Researcher: The target is the anaerobic ribonucleoside-triphosphate reductase-activating protein from Fusobacteriaceae.

Target sequence: MNYSGIKYADMINGKGIRVSLFVSGCTHCCKNCFNEETWSESYGKEFTEKEENEIIEYFKKYGKTIRGLSLLGGDPTYPKNIKPLLKFIKKFKENLTDRDIWIWSGFTWEEILEDENRFSLIKECDILIDGKYIDNLKDLNLKWRGSSNQRVIDIKKSLEKNEVVEYI

Starting minibinder: SAEEFVAQLPVVVDHAAPKMSPRDARELRRAAREQRRRVRRGEVTPREAIKALRQFKQSPELVTLLRHLEEMQ

Folding the sequences together gives this model.
């Protein structure tokens, strides 16, 4: 799996202060996408145990002041990303407590539920921002998303109720 | 909350300071320690502390980080 960047002390991609991992690989080809270069799964650098350990050590250094991990960039549910991200999330949860995981995907909740591999990743997270960026629906006042078709979904509550439960 | 701000401000300083001259970074760290103390004592609010920090030499990164920190308050 490749990534285009890791943003420490990120205050814009989720609630609280976060570490944001921007993965490579996307099939959505959204018009006026902010991250077109990340569509290629080979773009950026290789995500290895070195990067995993650096992220975990950052959370340990600042304690619970760093609220959680954000997974975005291209699409974290891109096929090449799923197994490496599941491996990393397992390690993250084994080393850290009382942190959340936020994930962005161009797929909707409904589409993810129908894909066993994407669901296997999404079910390990706390908040999903779903849906493609749509330039005609752009709204700069939206929190954590770029267009009004996108939702901020509480994954655990939605699974519990068998319906979409929005976090906001 | 005041407690959350006191914990968050060092994160901001640690990311802003490397983008500044050594002298400006030292002044920022000193000012931040003072504002953390004042917030802990209830002498100022987090928003008032951020306003005071804006009076120091700014870098583009510090401006952005302080704005985002303020929005979290």
């Amino acid at each position: 799996m490749n990534y285009s960047g890791i943003k420490y002390a990120d205050m814009i991609n989720g609630k609280g202060i976060r570490v944001s991992l921007f993965v490579s690989g996307c099939t959505h080809c959204c018009k006026n996408c902010f991250n077109e270069e990340t569509w290629s799964e080979s773009y950026g650098k290789e995500f290895t145990e070195k990067e995993e350990n650096e992220i975990i050590e950052y959370f340990k250094k600042y304690g619970k002041t760093i609220r959680g991990l954000s997974l975005l960039g291209g699409d974290p549910t891109y096929p090449k990303n799923i197994k490496p991200l599941l491996k990393f999330i397992k390690k993250f949860k084994e080393n850290l407590t009382d942190r959340d995981i936020w994930i962005w995907s161009g797929f909707t909740w409904e589409e993810i539920l129908e894909d066993e591999n994407r669901f296997s990743l999404i079910k390990e997270c706390d908040i999903l921002i779903d849906g493609k960026y749509i330039d005609n629906l752009k709204d700069l006042n939206l929190k954590w998303r770029g267009s009004s078709n996108q939702r901020v979904i509480d994954i655990k509550k939605s699974l519990e109720k068998n319906e979409v439960v929005e976090y906001i | 909350s005041a407690e959350e701000f006191v914990a968050q401000l060092p994160v901001v300083v640690d990311h802003a300071a490397p983008k500044m001259s050594p002298r400006d970074a030292r002044e920022l760290r000193r000012a931040a320690r003072e504002q953390r103390r004042r917030v802990r004592r209830g002498e100022v609010t987090p928003r008032e502390a951020i306003k005071a920090l804006r009076q120091f030499k700014q870098s583009p990164e510090l401006v952005t980080l302080l704005r985002h920190l303020e929005e979290m308050q």

Modeller: Every structure and outcome here comes from prediction, and no binding has been measured.

Researcher: Does changing the binder with Leu69Met improve predicted binding?

Modeller: No, it is predicted to bind worse. Either side chain, in helix 4, only grazes target Met11. Elsewhere, binder His15 loses target Tyr58 and binder Leu65 loses Met11, so the more flexible methionine may unsettle the fit. The starting design remains the reference.

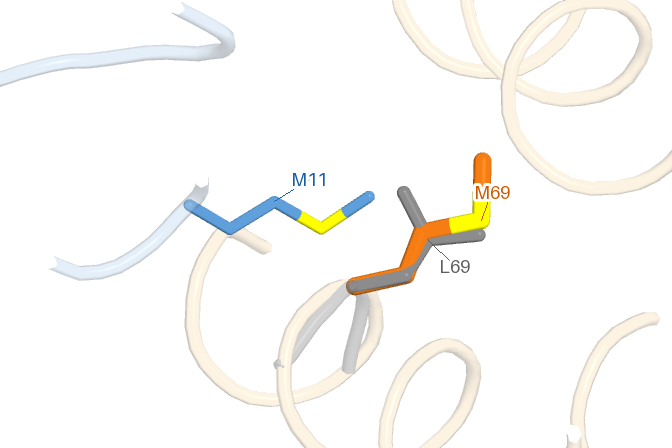
Leu69Met beside target Met11, with the old side chain gray, the new one orange and target residues blue. These views use one predicted model apiece and draw its polar contacts as dashes; the text follows the consensus of the predictions, so the two can differ.

Researcher: True or false: Gln8Arg, Val11Phe, Leu65Ile and His68Leu together cost predicted binding.

Modeller: True, the predicted loss is large. In helix 1, Phe11 adds target Ala9 and Thr65 to valine's contacts, while Arg8 loses target Ile17. Ile65 keeps target Met11, and Leu68 trades target Ile12 for Ile17. Binder Ala7 and Met72 also lose contacts. The phenyl ring might push the partners apart, but no single change can be blamed.

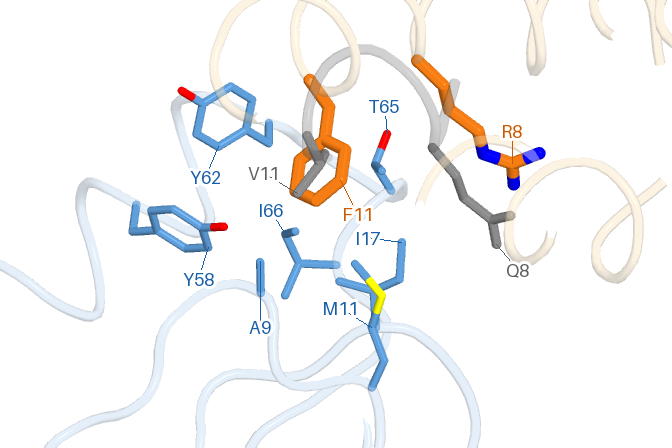
Val11Phe and Gln8Arg among target residues including Ile17, Tyr62, Thr65 and Ile66.

Researcher: What's the verdict on Val11Met alone?

Modeller: Unfavourable, with far weaker predicted binding. Binder Val11 nestles against target Ile17, Tyr62 and Ile66, whereas with methionine the model cannot place the binder reliably. This hydrophobic patch seems to suit a short, branched side chain.

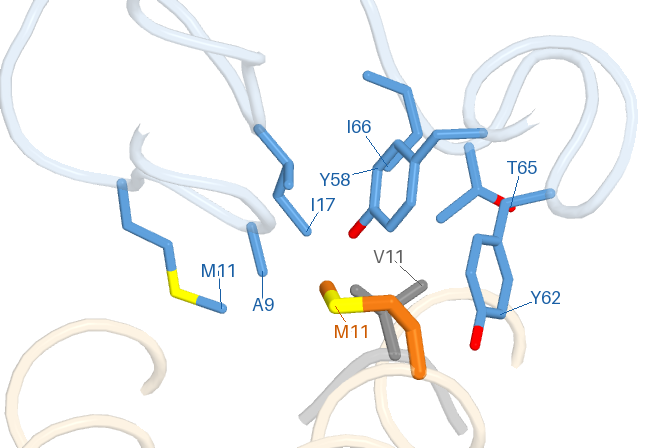
Val11Met with target Ile17, Tyr62, Ile66 and their neighbours.

Researcher: Does the Val12Met variant retain less predicted affinity than the reference?

Modeller: Yes, much less is predicted, and the binding position becomes uncertain. Binder Val12, in helix 1, only brushes target Met11, so its contacts hardly explain this. A longer side chain might disturb the binder's own packing.

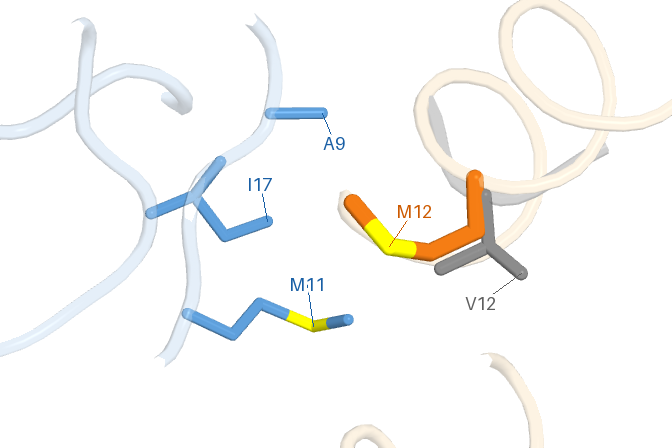
Val12Met near target Ala9, Met11 and Ile17.

Researcher: Is the Met72Leu version expected to be a better binder than the reference?

Modeller: Yes, it is the better binder in the prediction. Both residues, at the end of helix 4, lie against target Met11, Gly16 and Ile17. With the same partners, the gain may come from leucine covering this nonpolar surface with less flexibility to give up. This design becomes the reference.

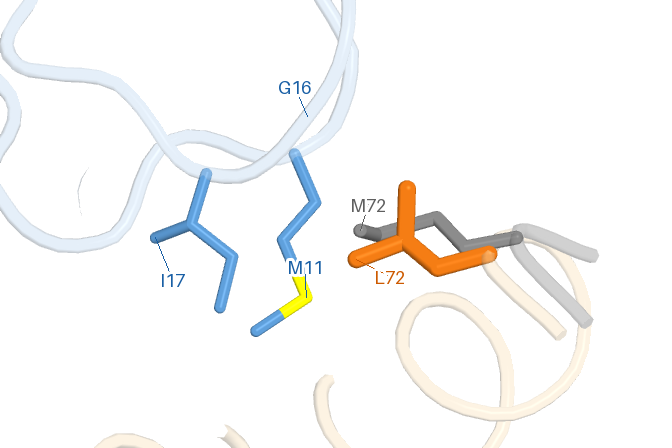
Met72Leu against target Met11, Gly16 and Ile17.

Researcher: Does Leu65Phe strengthen predicted binding?

Modeller: No, predicted binding is far worse. Position 65 in helix 4 still meets target Met11, and binder Val11 gains target Thr65. But binder Ala7 loses Thr65, His68 loses target Ile12, and Leu72 loses Met11. The ring's different shape probably shifts how both helices sit.

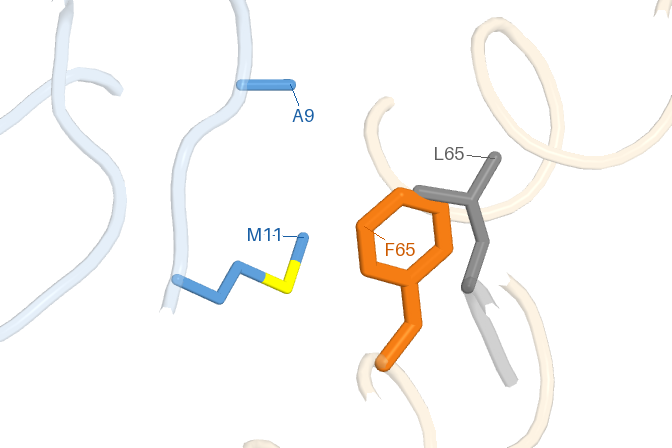
Leu65Phe beside target Ala9 and Met11.

Researcher: True or false: His68Tyr gives up some predicted binding.

Modeller: True, binding is predicted to drop. Both rings, on helix 4, rest against target Met11 and Ile12. The contacts don't explain the drop, though tyrosine may be too bulky here.

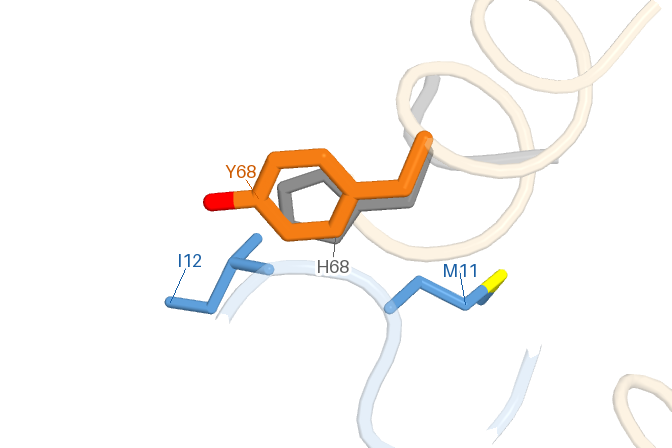
His68Tyr against target Met11 and Ile12.

Researcher: How does Gln8Asp fare?

Modeller: Unfavourably, with weaker predicted binding. Binder position 8 touches target Ile17 before and after. A short, charged side chain may be a poorer neighbour for that hydrophobic residue than neutral glutamine.

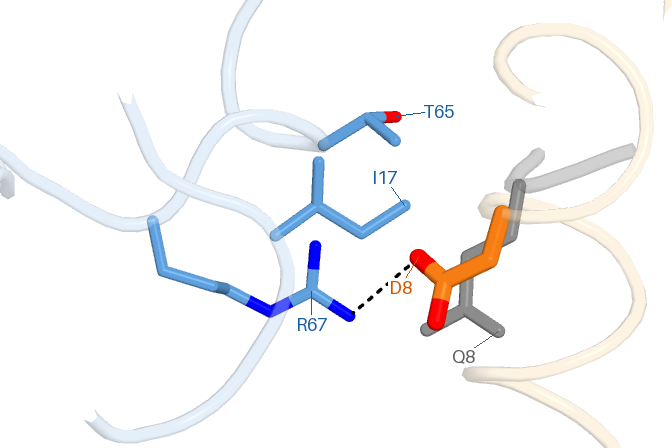
Gln8Asp near target Ile17, Thr65 and Arg67.

Researcher: With Glu4Asp, Ala7Leu, Gln8Trp and Leu69Ile, is less affinity predicted than for the reference?

Modeller: Yes, far less is predicted, with no dependable arrangement of the complex. In the reference, helix 1 sets Glu4 in a salt bridge with target Arg67, Ala7 against target Thr65 and Gln8 against target Ile17, while Leu69 is peripheral. Aspartate shortens the reach, and leucine and tryptophan add bulk, but their effects can't be separated.

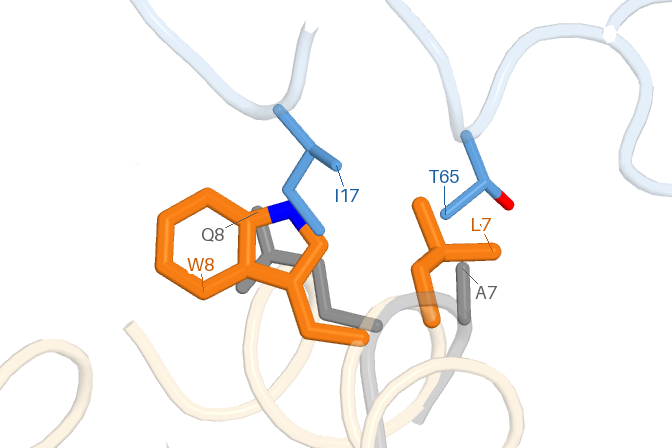
Gln8Trp and Ala7Leu near target Ile17 and Thr65.

Researcher: Do Glu4Asp, Gln8Arg, Leu69Asp and Leu72Asp make a better predicted binder?

Modeller: No, a much poorer one in the model, which finds no convincing placement. Two leucines near target Met11 become carboxylates, which are costly to shield from water. That is a plausible cause, although the binder's contacts with target Arg67 and Ile17 may also suffer from the helix 1 changes.

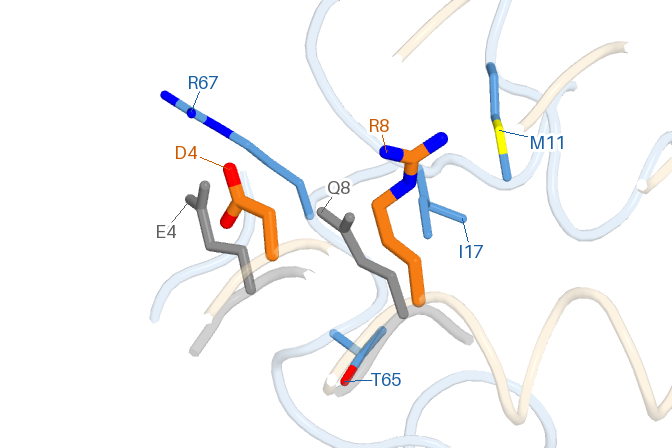
Gln8Arg and Glu4Asp with target Met11, Ile17, Thr65 and Arg67.

Researcher: Does predicted binding go up with Glu4Lys, Ala7Val, Gln8Ala and Leu72Ala?

Modeller: No, it is predicted to fall sharply, and the docking is unresolved. Lysine puts a positive charge where glutamate paired with target Arg67, valine adds bulk by target Thr65, and the alanines offer less cover for target Ile17 and Met11. Any of these could contribute.

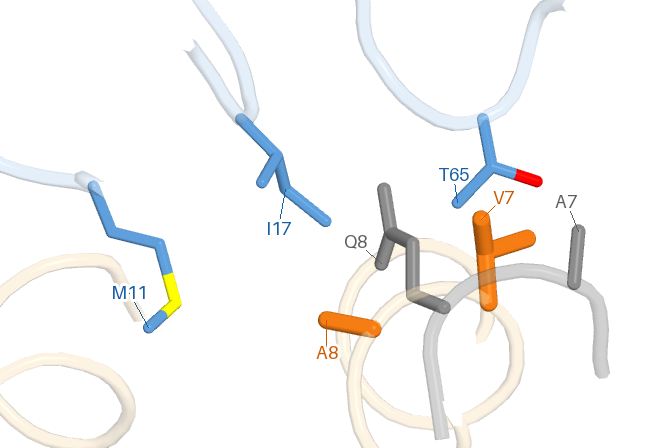
Gln8Ala and Ala7Val near target Met11, Ile17 and Thr65.

Researcher: True or false: Leu65Ile by itself costs predicted binding.

Modeller: True, much of the predicted binding goes. Leucine rests on target Met11, but with isoleucine no trustworthy complex emerges. Isoleucine is the same size and branches closer to the backbone. Taken with phenylalanine, this suggests that the position needs leucine's shape as well as its hydrophobicity.

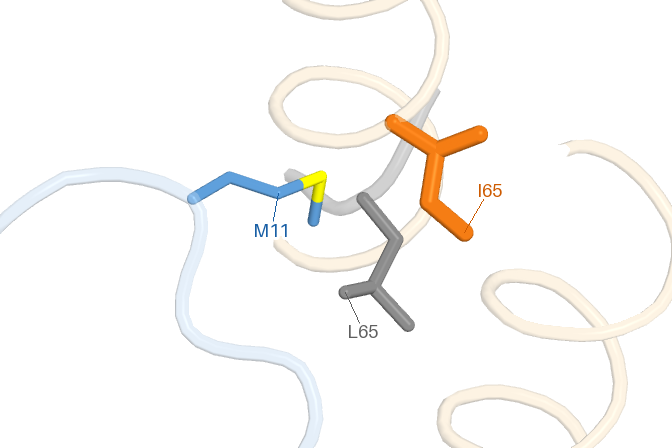
Leu65Ile beside target Met11.

Researcher: What's the verdict on Glu4Gln, Ala7Thr, Val11Arg and His15Ile?

Modeller: Strongly unfavourable for predicted binding, with the binder's location left in doubt. All four lie in helix 1. Glutamine cannot form the salt bridge to target Arg67, threonine enlarges the residue by target Thr65, and isoleucine replaces the ring touching target Ala9. Arginine brings length and charge to valine's hydrophobic patch, making it a suspect, though it isn't isolated.

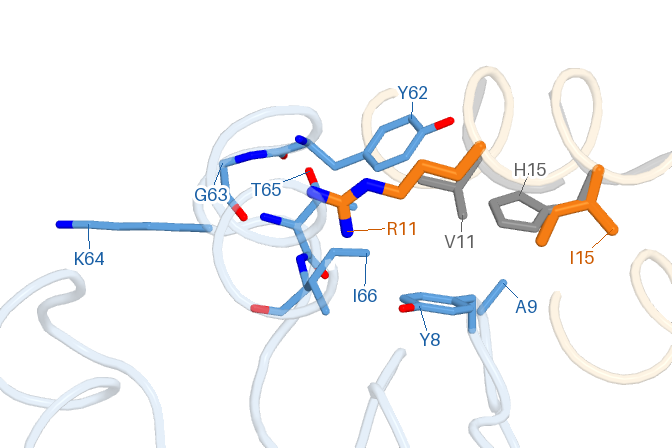
Val11Arg and His15Ile, laid onto the earlier design's pose, near target Tyr8, Ala9, Tyr62 and Ile66.

Researcher: Does a variant with Ala7Gly, Gln8Gly, Leu65Phe and Leu72Pro keep less predicted affinity?

Modeller: Yes, far less is expected, and no clear binding mode appears. The glycines remove side chains that meet target Thr65 and Ile17, and both glycine and proline tend to destabilise helices. Leu65Phe is also very damaging on its own.

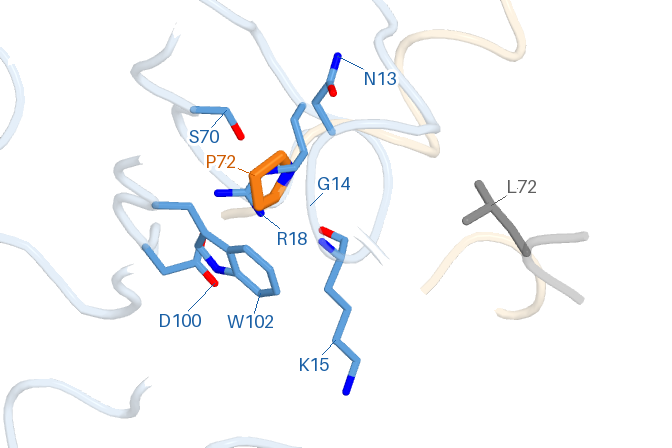
Leu72Pro, laid onto the earlier design's pose, near target residues including Asn13, Gly14, Lys15 and Arg18.

Researcher: Is the design with Val11Tyr, Asp14Met, Leu65Ile and His68Tyr predicted to beat the reference?

Modeller: No, it is a far poorer binder in the prediction, without a credible fit. Binder Asp14, in helix 1, hydrogen-bonds to target Tyr62, which methionine cannot do well, and Tyr11 may crowd the same target residue. The other two changes each hurt alone, so the hydrogen bond's worth stays unknown.

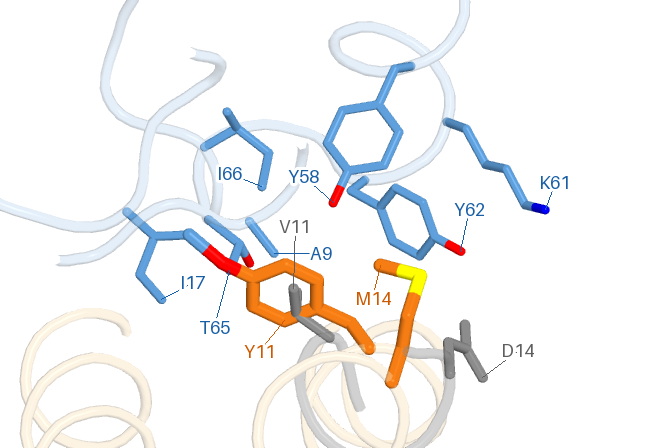
Val11Tyr and Asp14Met among target residues including Ile17, Tyr58, Tyr62 and Ile66.

Researcher: Does Ser21Lys help predicted binding?

Modeller: Yes, predicted binding goes up. Binder position 21 is in a loop, and neither residue has a lasting contact with the target. Binder His15 does gain target Tyr8, so the effect may be indirect, perhaps through the end of helix 1. This is the new reference, carrying Met72Leu and Ser21Lys.

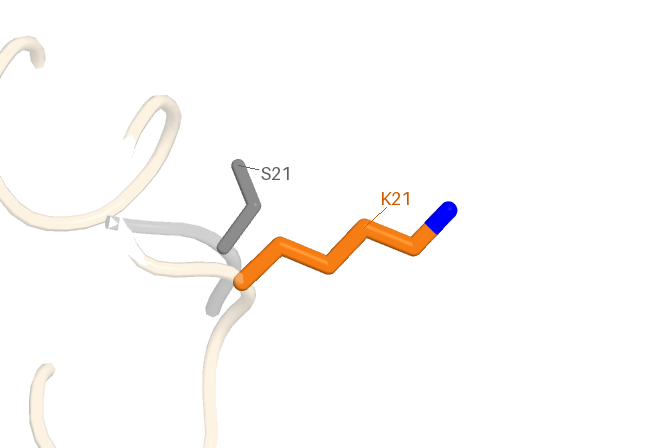
Ser21Lys, with no target residue close enough to be drawn.

Researcher: True or false: Ala7Leu, Leu65Ile, Leu69Ile and Leu72Met together reduce predicted binding.

Modeller: True, it is predicted to drop steeply, and the model cannot settle on a complex. Three leucines touching target Met11 are replaced, and the residue by target Thr65 grows. All stay hydrophobic, but Leu65Ile alone is harmful, and Leu72Met undoes an earlier gain.

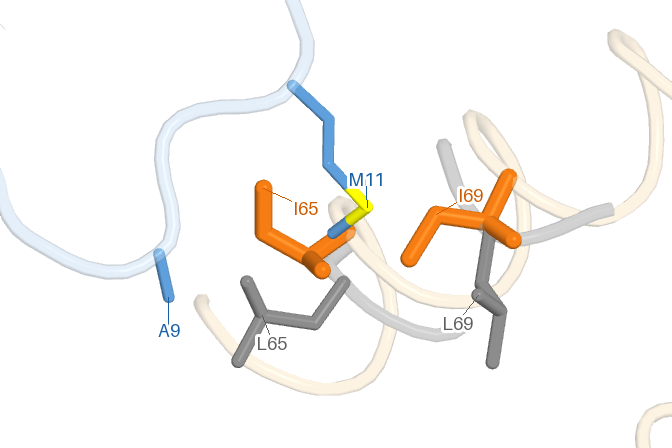
Leu65Ile and Leu69Ile, laid onto the earlier design's pose, near target Ala9 and Met11.

Researcher: How do Ala7Asp, Arg38Lys, Gln55Arg and His68Gln fare together?

Modeller: Favourably, as predicted binding improves and all four are kept. Asp7 still touches target Thr65, and Gln68 still meets target Met11 and Ile12. Binder positions 38, in helix 2, and 55, in a loop, make no consistent target contact before or after. Glutamine may fit more easily than a ring, but the contacts don't explain the gain, and no one change earns the credit.

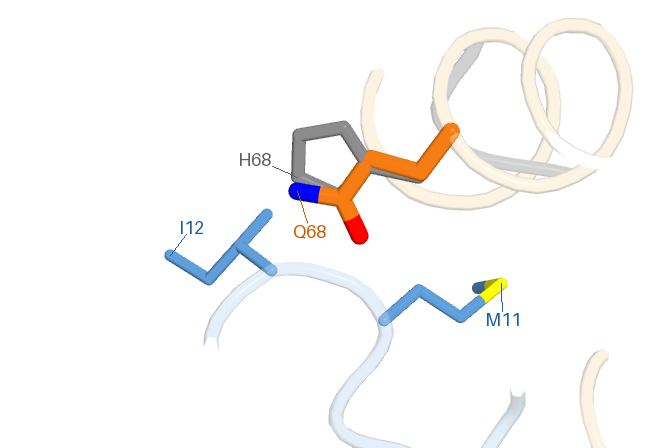
His68Gln against target Met11 and Ile12.

Researcher: Which design is best overall?

Modeller: That one, which carries Ala7Asp, Ser21Lys, Arg38Lys, Gln55Arg, His68Gln and Met72Leu. It is predicted to bind far better than the start, with a confidently modelled interface.

Final sequence: SAEEFVDQLPVVVDHAAPKMKPRDARELRRAAREQRRKVRRGEVTPREAIKALRRFKQSPELVTLLRQLEELQ

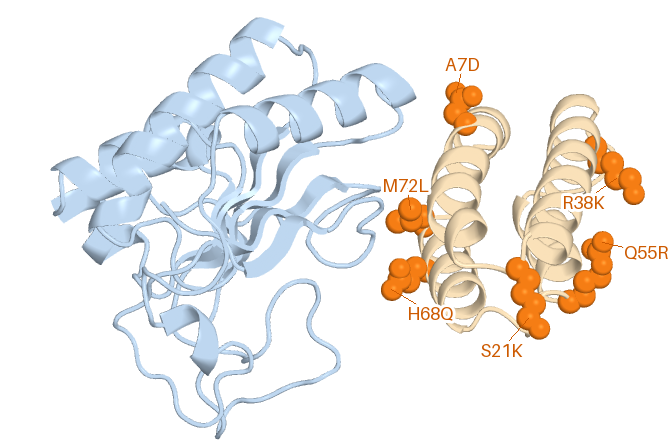
The final complex, with the target pale blue, the binder pale orange and side chains that differ from the start as orange spheres.

Researcher: What does this target want from a binder?

Modeller: The predictions favour two helices closely fitted to a largely hydrophobic surface. On helix 1, they favour compact Val11 against target Ala9, Ile17, Tyr62 and Ile66, and neutral Gln8 over aspartate beside target Ile17. The best design also has Asp7 by target Thr65, Asp14 hydrogen-bonded to target Tyr62, and His15 against target Tyr8 and Ala9, though none is varied alone.

On helix 4, they favour leucines at 65, 69 and 72 around target Met11, with histidine or glutamine at 68. Lysine at loop position 21 helps without a steady contact.

They disfavour methionine at binder positions 11, 12 and 69, tyrosine at 68, and isoleucine or phenylalanine at 65. Charge at 11, 69 or 72 and helix-breaking residues also look risky, though they appear only in combinations. At this site, side-chain shape seems to matter more than added hydrophobic bulk.